The target was a winged helix-turn-helix transcriptional regulator from Pseudomonadota, possibly a single domain of it.

Target sequence: MAARASNEDGIDCGAVAVCTCLGLRRVGRMATQIFDTHLQPAGLTTGQFGLLTQIYANSAAGSPLTMKALSNAVGMDPTTLNRTLKPLESESLIRTAQDANDRRARCIRITAAGKKRLARAMPMWRAADEEFRRTVGADTKLLLTGLLGLATQKLRKSE

Starting minibinder sequence: GGRLFRRLLREVLRMNRRVLAGESYPAAARFGRRFYRRAAFVRNPDNRALLEHMMDAVLVEAAAR

Backbone model:
Amino acid sequence: MAARASNEDGIDCGAVAVCTCLGLRRVGRMATQIFDTHLQPAGLTTGQFGLLTQIYANSAAGSPLTMKALSNAVGMDPTTLNRTLKPLESESLIRTAQDANDRRARCIRITAAGKKRLARAMPMWRAADEEFRRTVGADTKLLLTGLLGLATQKLRKSE
Amino acid sequence: GGRLFRRLLREVLRMNRRVLAGESYPAAARFGRRFYRRAAFVRNPDNRALLEHMMDAVLVEAAAR
Repeated sequence: MAARASNEDGIDCGAVAVCTCLGLRRVGRMATQIFDTHLQPAGLTTGQFGLLTQIYANSAAGSPLTMKALSNAVGMDPTTLNRTLKPLESESLIRTAQDANDRRARCIRITAAGKKRLARAMPMWRAADEEFRRTVGADTKLLLTGLLGLATQKLRKSE
Repeated sequence: GGRLFRRLLREVLRMNRRVLAGESYPAAARFGRRFYRRAAFVRNPDNRALLEHMMDAVLVEAAAR
């Protein structure tokens, strides 16, 4: 969108052109395209890779991961999370079960097949991360990482 | 406060470039320990947190290499 400052109609295109939310969405889609392309041979989207990584990390720590905890960790509403998890469960990469100590809680664990898929995807993810760094520059990438960490921290505190 | 913040920001960006160019994890870890101690004197808590998130990411990268 060309940013042209005209307020005759009460529409400030210049201000909208620098909207943080719209910018984050645009960069997110562009970065996702890079990562999805690199991850395709492992049969995972960026979102699926991220979910498997989070589930793996909790399984490795010996802690069952609830749907609520996963939703909070990845910033995804429960409905979207359930929809995204279905293909992973269908491929037997994860397993869900009712919590033995709380019948209303479902826990998620990674399977042996999920660990294998994740391990195969790791070098592909690293290659995507390297391409992103080369594209935006090392300084820009590190600044983005720090700012995203801070923004995530602050948004979680406001909940 | 702003002078220290700006200096530390430049330093962590430079250390990141050194890690990408092959700096070892032990050297990055030594730098990180000093960096976190100095960052504690950055009075603005958001600026301090930004620096810490950036240094954490540098150490993750160094450990992966």

All structures and binding outcomes described here were computed, and none rests on an experimental measurement.

The first variant carried Leu50→Phe in helix 3 of the binder, where leucine packed against the target's Gly146 and Leu147. Predicted affinity was essentially unchanged. Phenylalanine kept those contacts and also reached the target's Leu143, suggesting that this nonpolar patch had room for a ring. The starting design remained the running best.

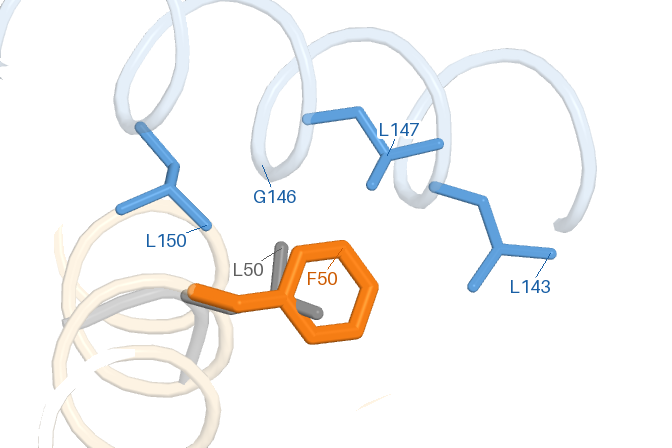
Leu50→Phe beside target Leu143, Gly146, Leu147 and Leu150, with the old side chain gray, the new one orange and target residues blue. Here and below, any dashes link polar atoms that lie close in one sampled model; a bond that most other predictions lack is treated as absent in the text.

Arg17→Gly + Leu50→Lys replaced a helix 1 arginine that formed a salt bridge with the target's Asp139, along with the leucine on target Gly146 and Leu147. Predicted affinity fell sharply, and the binder could not be placed reliably. The lost ion pair, a helix weakened by glycine or a charge on a nonpolar patch could each have been responsible. Neither mutation was kept.

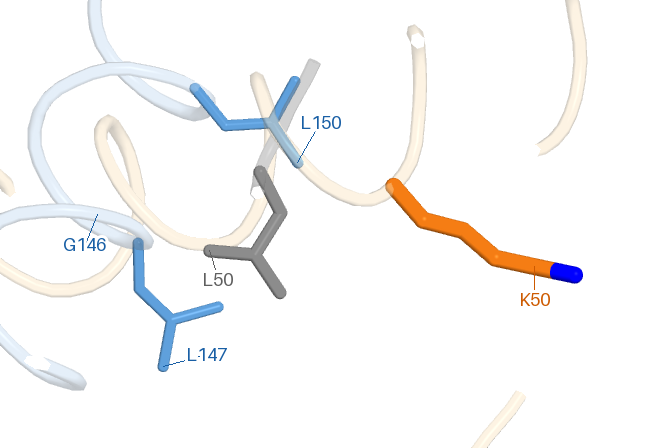
Leu50→Lys, laid onto the earlier design's pose, near target Gly146, Leu147 and Leu150.

Phe41→Gly removed a side chain in binder helix 2 that had no consistent contact with the target. The mutation was predicted to boost binding, and the variant became the running best. Glycine made no steady contact either, so the interface did not explain the gain; an effect on the binder's own fold was possible.

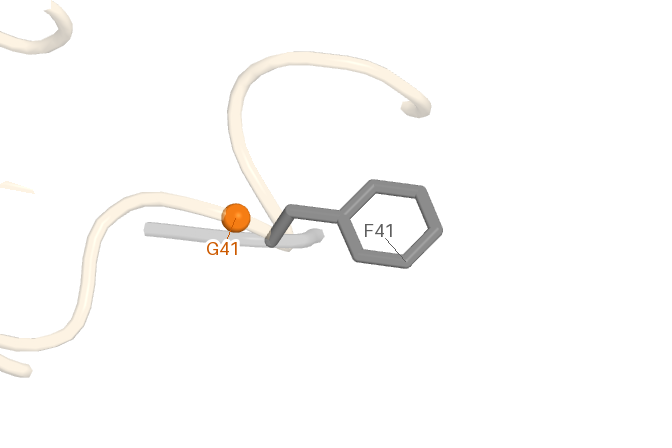
Phe41→Gly, with no target residue close enough to be drawn.

In Leu13→Tyr + Met54→Tyr, the original leucine in helix 1 lay against the target's Asp139 and Leu142, and the methionine in helix 3 against its Leu142 and Leu143. The variant underperformed badly in silico and was discarded. No dependable binding mode emerged. Bulky, hydroxyl-bearing rings may have crowded the target's leucines, although neither tyrosine could be blamed individually.

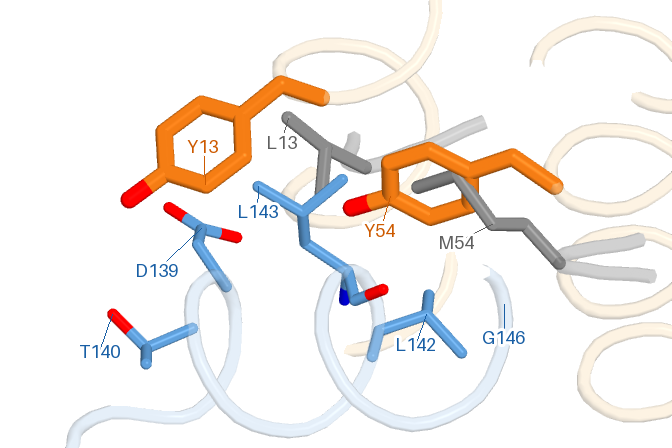
Leu13→Tyr + Met54→Tyr near target Asp139, Thr140, Leu142, Leu143 and Gly146.

Binder Asp46, in helix 3, both packed against the target's Lys154 and formed a salt bridge with it. Asp46→Trp was predicted to be strongly deleterious. Tryptophan still lay against the lysine but could not pair with its charge, and added bulk was apparently no substitute. Aspartate was retained.

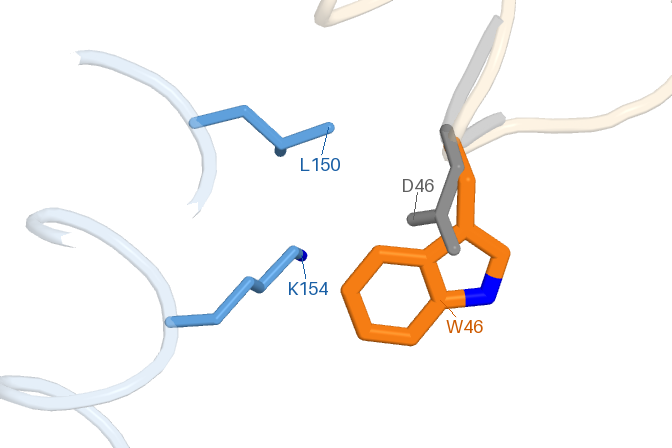
Asp46→Trp beside target Leu150 and Lys154.

Asn16→Val altered a helix 1 residue that rested on the target's Leu142. Predicted affinity was much lower, and the mutation was dropped. The modelled placement of the binder became uncertain, leaving the cause unclear. Although valine is more hydrophobic, its branching close to the backbone may have suited the helix or the local packing poorly.

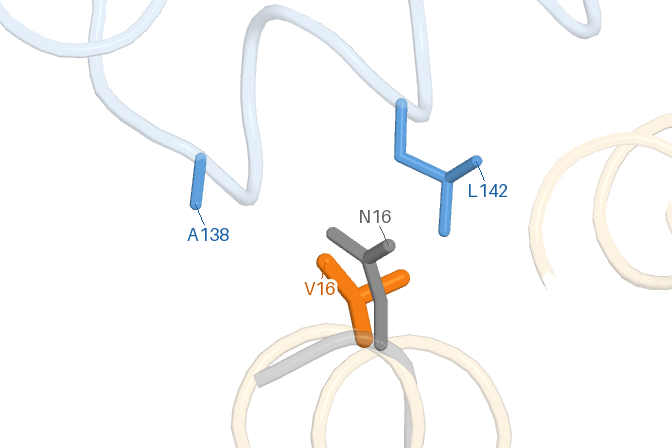
Asn16→Val, laid onto the earlier design's pose, near target Ala138 and Leu142.

His53→Asn + Met54→Leu changed neighbors in helix 3. The histidine covered the target's Gly146, Gly149 and Leu150 and hydrogen-bonded to its Gln153, while the methionine contacted its Leu142 and Leu143. The pair was predicted to diminish binding and was set aside. Binder Leu54 preserved the methionine's contacts and added Gly146, and binder Leu13 reached target Leu143. Asn53, however, engaged only Gly146, through packing and a backbone hydrogen bond. Losing the histidine's wider reach was a plausible cause, though the mutations were not separated.

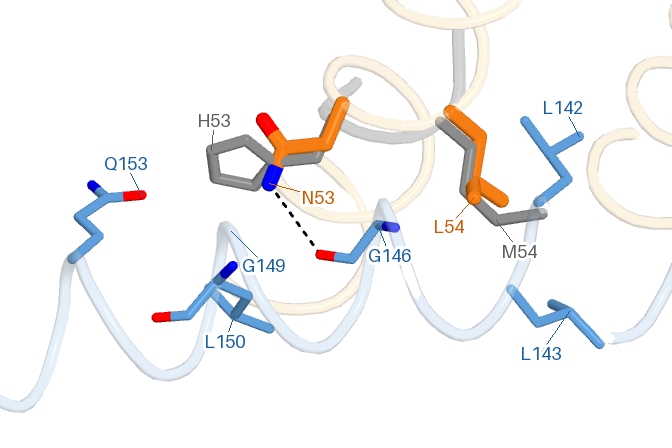
His53→Asn + Met54→Leu against target Leu142, Leu143, Gly146, Gly149, Leu150 and Gln153.

Asp46→Asn exchanged the binder's salt-bridge partner for target Lys154 with a neutral residue of similar shape. Predicted affinity fell, though less than with tryptophan. Asparagine formed a hydrogen bond to the lysine, which seemed to compensate only partly. Both substitutions pointed to the value of a negative charge here, and Asp46 stayed.

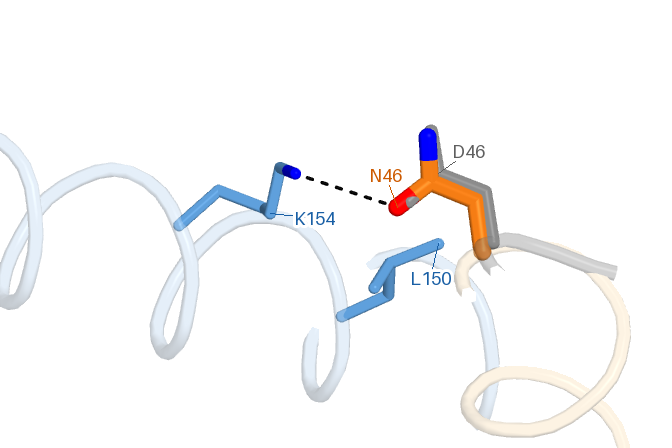
Asp46→Asn beside target Leu150 and Lys154.

Ala57→Glu lengthened a helix 3 side chain that only grazed the target's Leu142 and Thr145. This variant underperformed the running best in silico and was not adopted. Glutamate packed against both residues and formed a salt bridge with target Lys141, so the contacts alone did not account for the decline. The cost of partly burying a carboxylate beside leucine may have outweighed them.

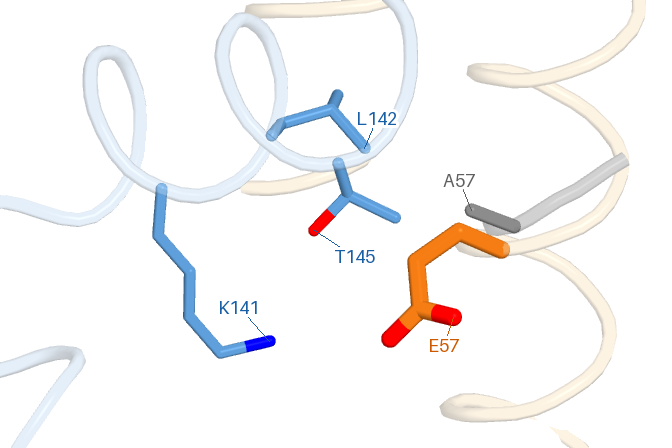
Ala57→Glu near target Lys141, Leu142 and Thr145.

His53→Ser shortened the binder residue that spanned the target's Gly146, Gly149, Leu150 and Gln153. Predicted affinity was lower, so histidine was kept. Serine made only marginal contact with Gly146 and lost the hydrogen bond to Gln153. Glycines leave a shallow hollow on a helix, which a ring probably filled better than either serine or asparagine.

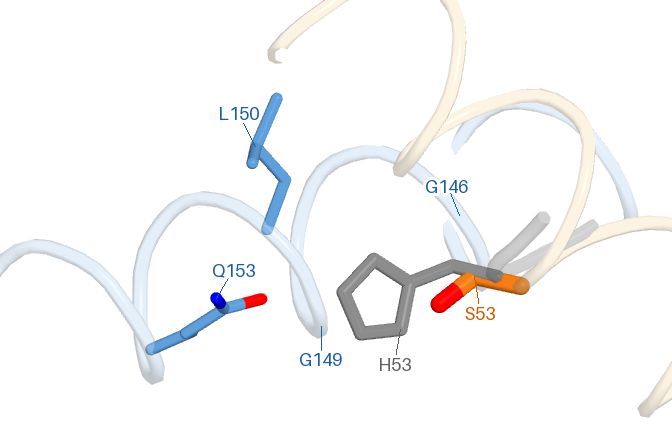
His53→Ser opposite target Gly146, Gly149, Leu150 and Gln153.

Leu13→Lys + Asn16→Lys replaced helix 1 residues that both contacted the target's Leu142, with Leu13 also touching its Asp139. The combination was predicted to diminish binding severely and was rejected. Binder Lys13 lay against Asp139 and Leu143 without forming a salt bridge, and no longer packed against Leu142. Binder Lys16 stayed on Leu142 but approached the target's Lys141. Charge repulsion and poorer hydrophobic packing may both have contributed.

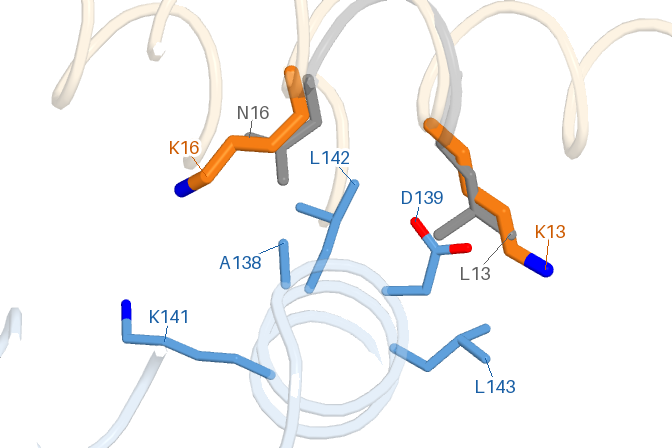
Leu13→Lys + Asn16→Lys near target Ala138, Asp139, Lys141, Leu142 and Leu143.

Leu50→Phe was tested again, now in a binder carrying Gly41, with the leucine still on the target's Gly146 and Leu147. Predicted affinity rose, and this variant became the running best. The ring again extended to target Leu143. In addition, binder Leu13 contacted Leu143, and binder His53 hydrogen-bonded to the backbone of target Gly149. The ring may have seated both helices more snugly, although its earlier neutral result suggested that the benefit depended on the surrounding sequence.

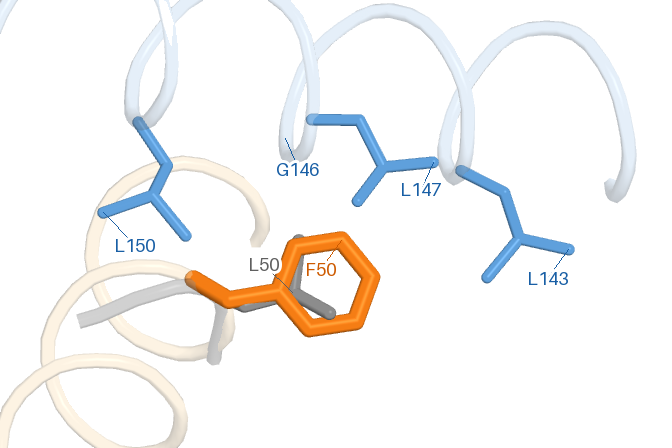
Leu50→Phe against target Leu143, Gly146, Leu147 and Leu150.

Leu9→Val + Asn47→Gln changed a helix 1 leucine that brushed the target's Leu143 and a helix 3 asparagine with no persistent target contact. The pair was predicted to be beneficial and was carried forward as the running best. Val9 still only brushed Leu143 and Gln47 remained off the interface, but binder Val12 now packed against target Leu142. A small adjustment of helix 1 was a possible explanation, and neither mutation could be credited alone.

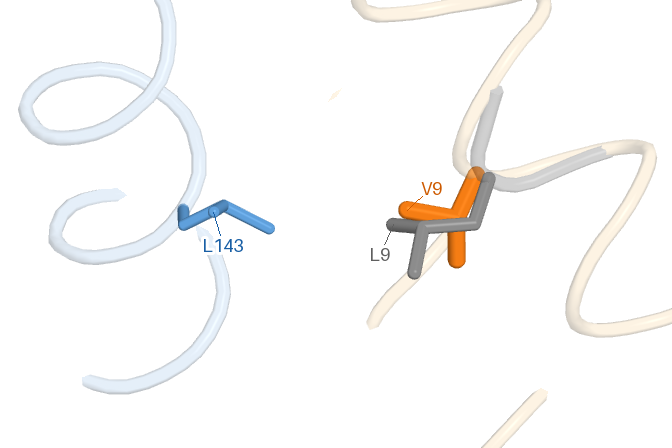
Leu9→Val near target Leu143.

Val9→Lys + Val58→Thr replaced the binder valine at the edge of target Leu143 and a helix 3 valine packed against target Leu142. Predicted affinity fell, and both valines were retained. Lys9 packed against Leu143, and binder Arg17 added packing with target Asp139. However, the more polar Thr58 scarcely reached Leu142, and binder Val12 lost its contact there. Thinner hydrophobic cover of Leu142 may have explained the pair's effect.

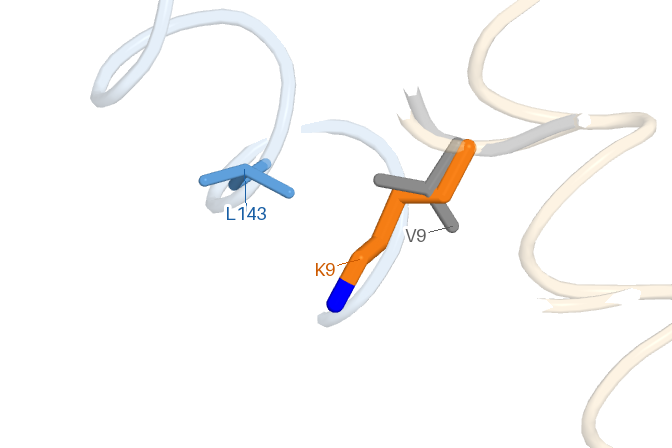
Val9→Lys beside target Leu143.

Phe50→Leu reverted the binder residue lying across the target's Leu143, Gly146 and Leu147. The reversion was predicted to be deleterious, so phenylalanine stayed. Leucine no longer reached Leu143. Packing was also lost between binder Val12 and target Leu142, binder Leu13 and target Leu143, and binder Asp46 and target Leu150. This supported the inference that, in this background, the ring helped position the wider interface.

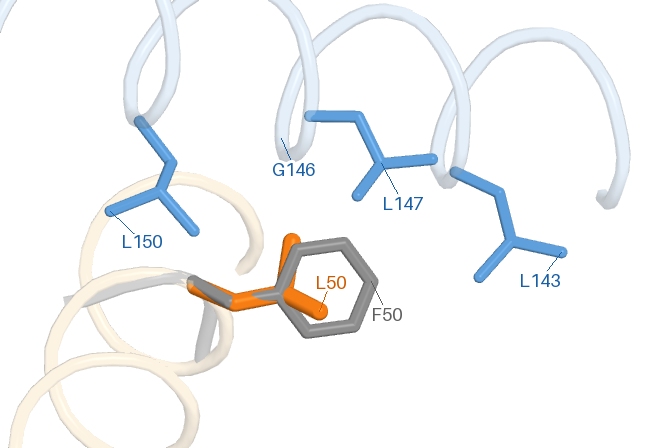
Phe50→Leu near target Leu143, Gly146, Leu147 and Leu150.

Arg17→Met substituted a long, uncharged side chain for the binder's salt-bridge partner to target Asp139. Predicted affinity fell steeply, and the mutation was not kept. Methionine only skimmed the target's Ala138 and Asp139. The charge pair therefore appeared important, consistent with the earlier variant that contained Gly17.

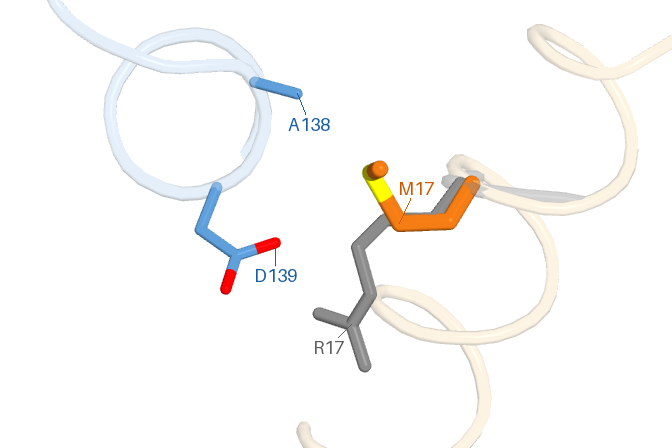
Arg17→Met near target Ala138 and Asp139.

The best design overall carried Leu9→Val + Phe41→Gly + Asn47→Gln + Leu50→Phe. It far outperformed the starting binder in silico, and its interface was modelled with confidence.

Final sequence: GGRLFRRLVREVLRMNRRVLAGESYPAAARFGRRFYRRAAGVRNPDQRAFLEHMMDAVLVEAAAR

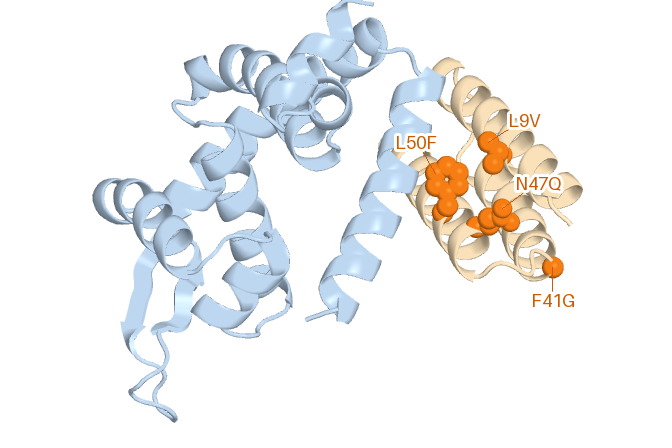
The final complex, with the target pale blue, the binder pale orange and side chains that differ from the start as orange spheres.

Overall, the predictions favored a hydrophobic center held between salt bridges, supplied by binder helices 1 and 3. Binder Val12, Leu13, Met54 and Val58 provided moderately sized nonpolar side chains around the target's Leu142 and Leu143, alongside Asn16. The target's glycine-bearing helical face favored rings: Phe50 over Leu143, Gly146 and Leu147, at least in the later designs, and His53 over Gly146, Gly149 and Leu150, with hydrogen bonds to Gln153 and the Gly149 backbone. At the flanks, the predictions favored a positive charge at binder position 17 for target Asp139 and a negative charge at binder position 46 for target Lys154.

The predictions argued against neutralizing either salt bridge, shrinking His53, or placing valine at binder position 16 or glutamate at 57. Variants that brought lysines or tyrosines into the hydrophobic center were also disfavored, although those mutations were only tested in pairs. Added contacts did not guarantee higher predicted affinity, and a change away from the interface, such as Phe41→Gly, could still raise it.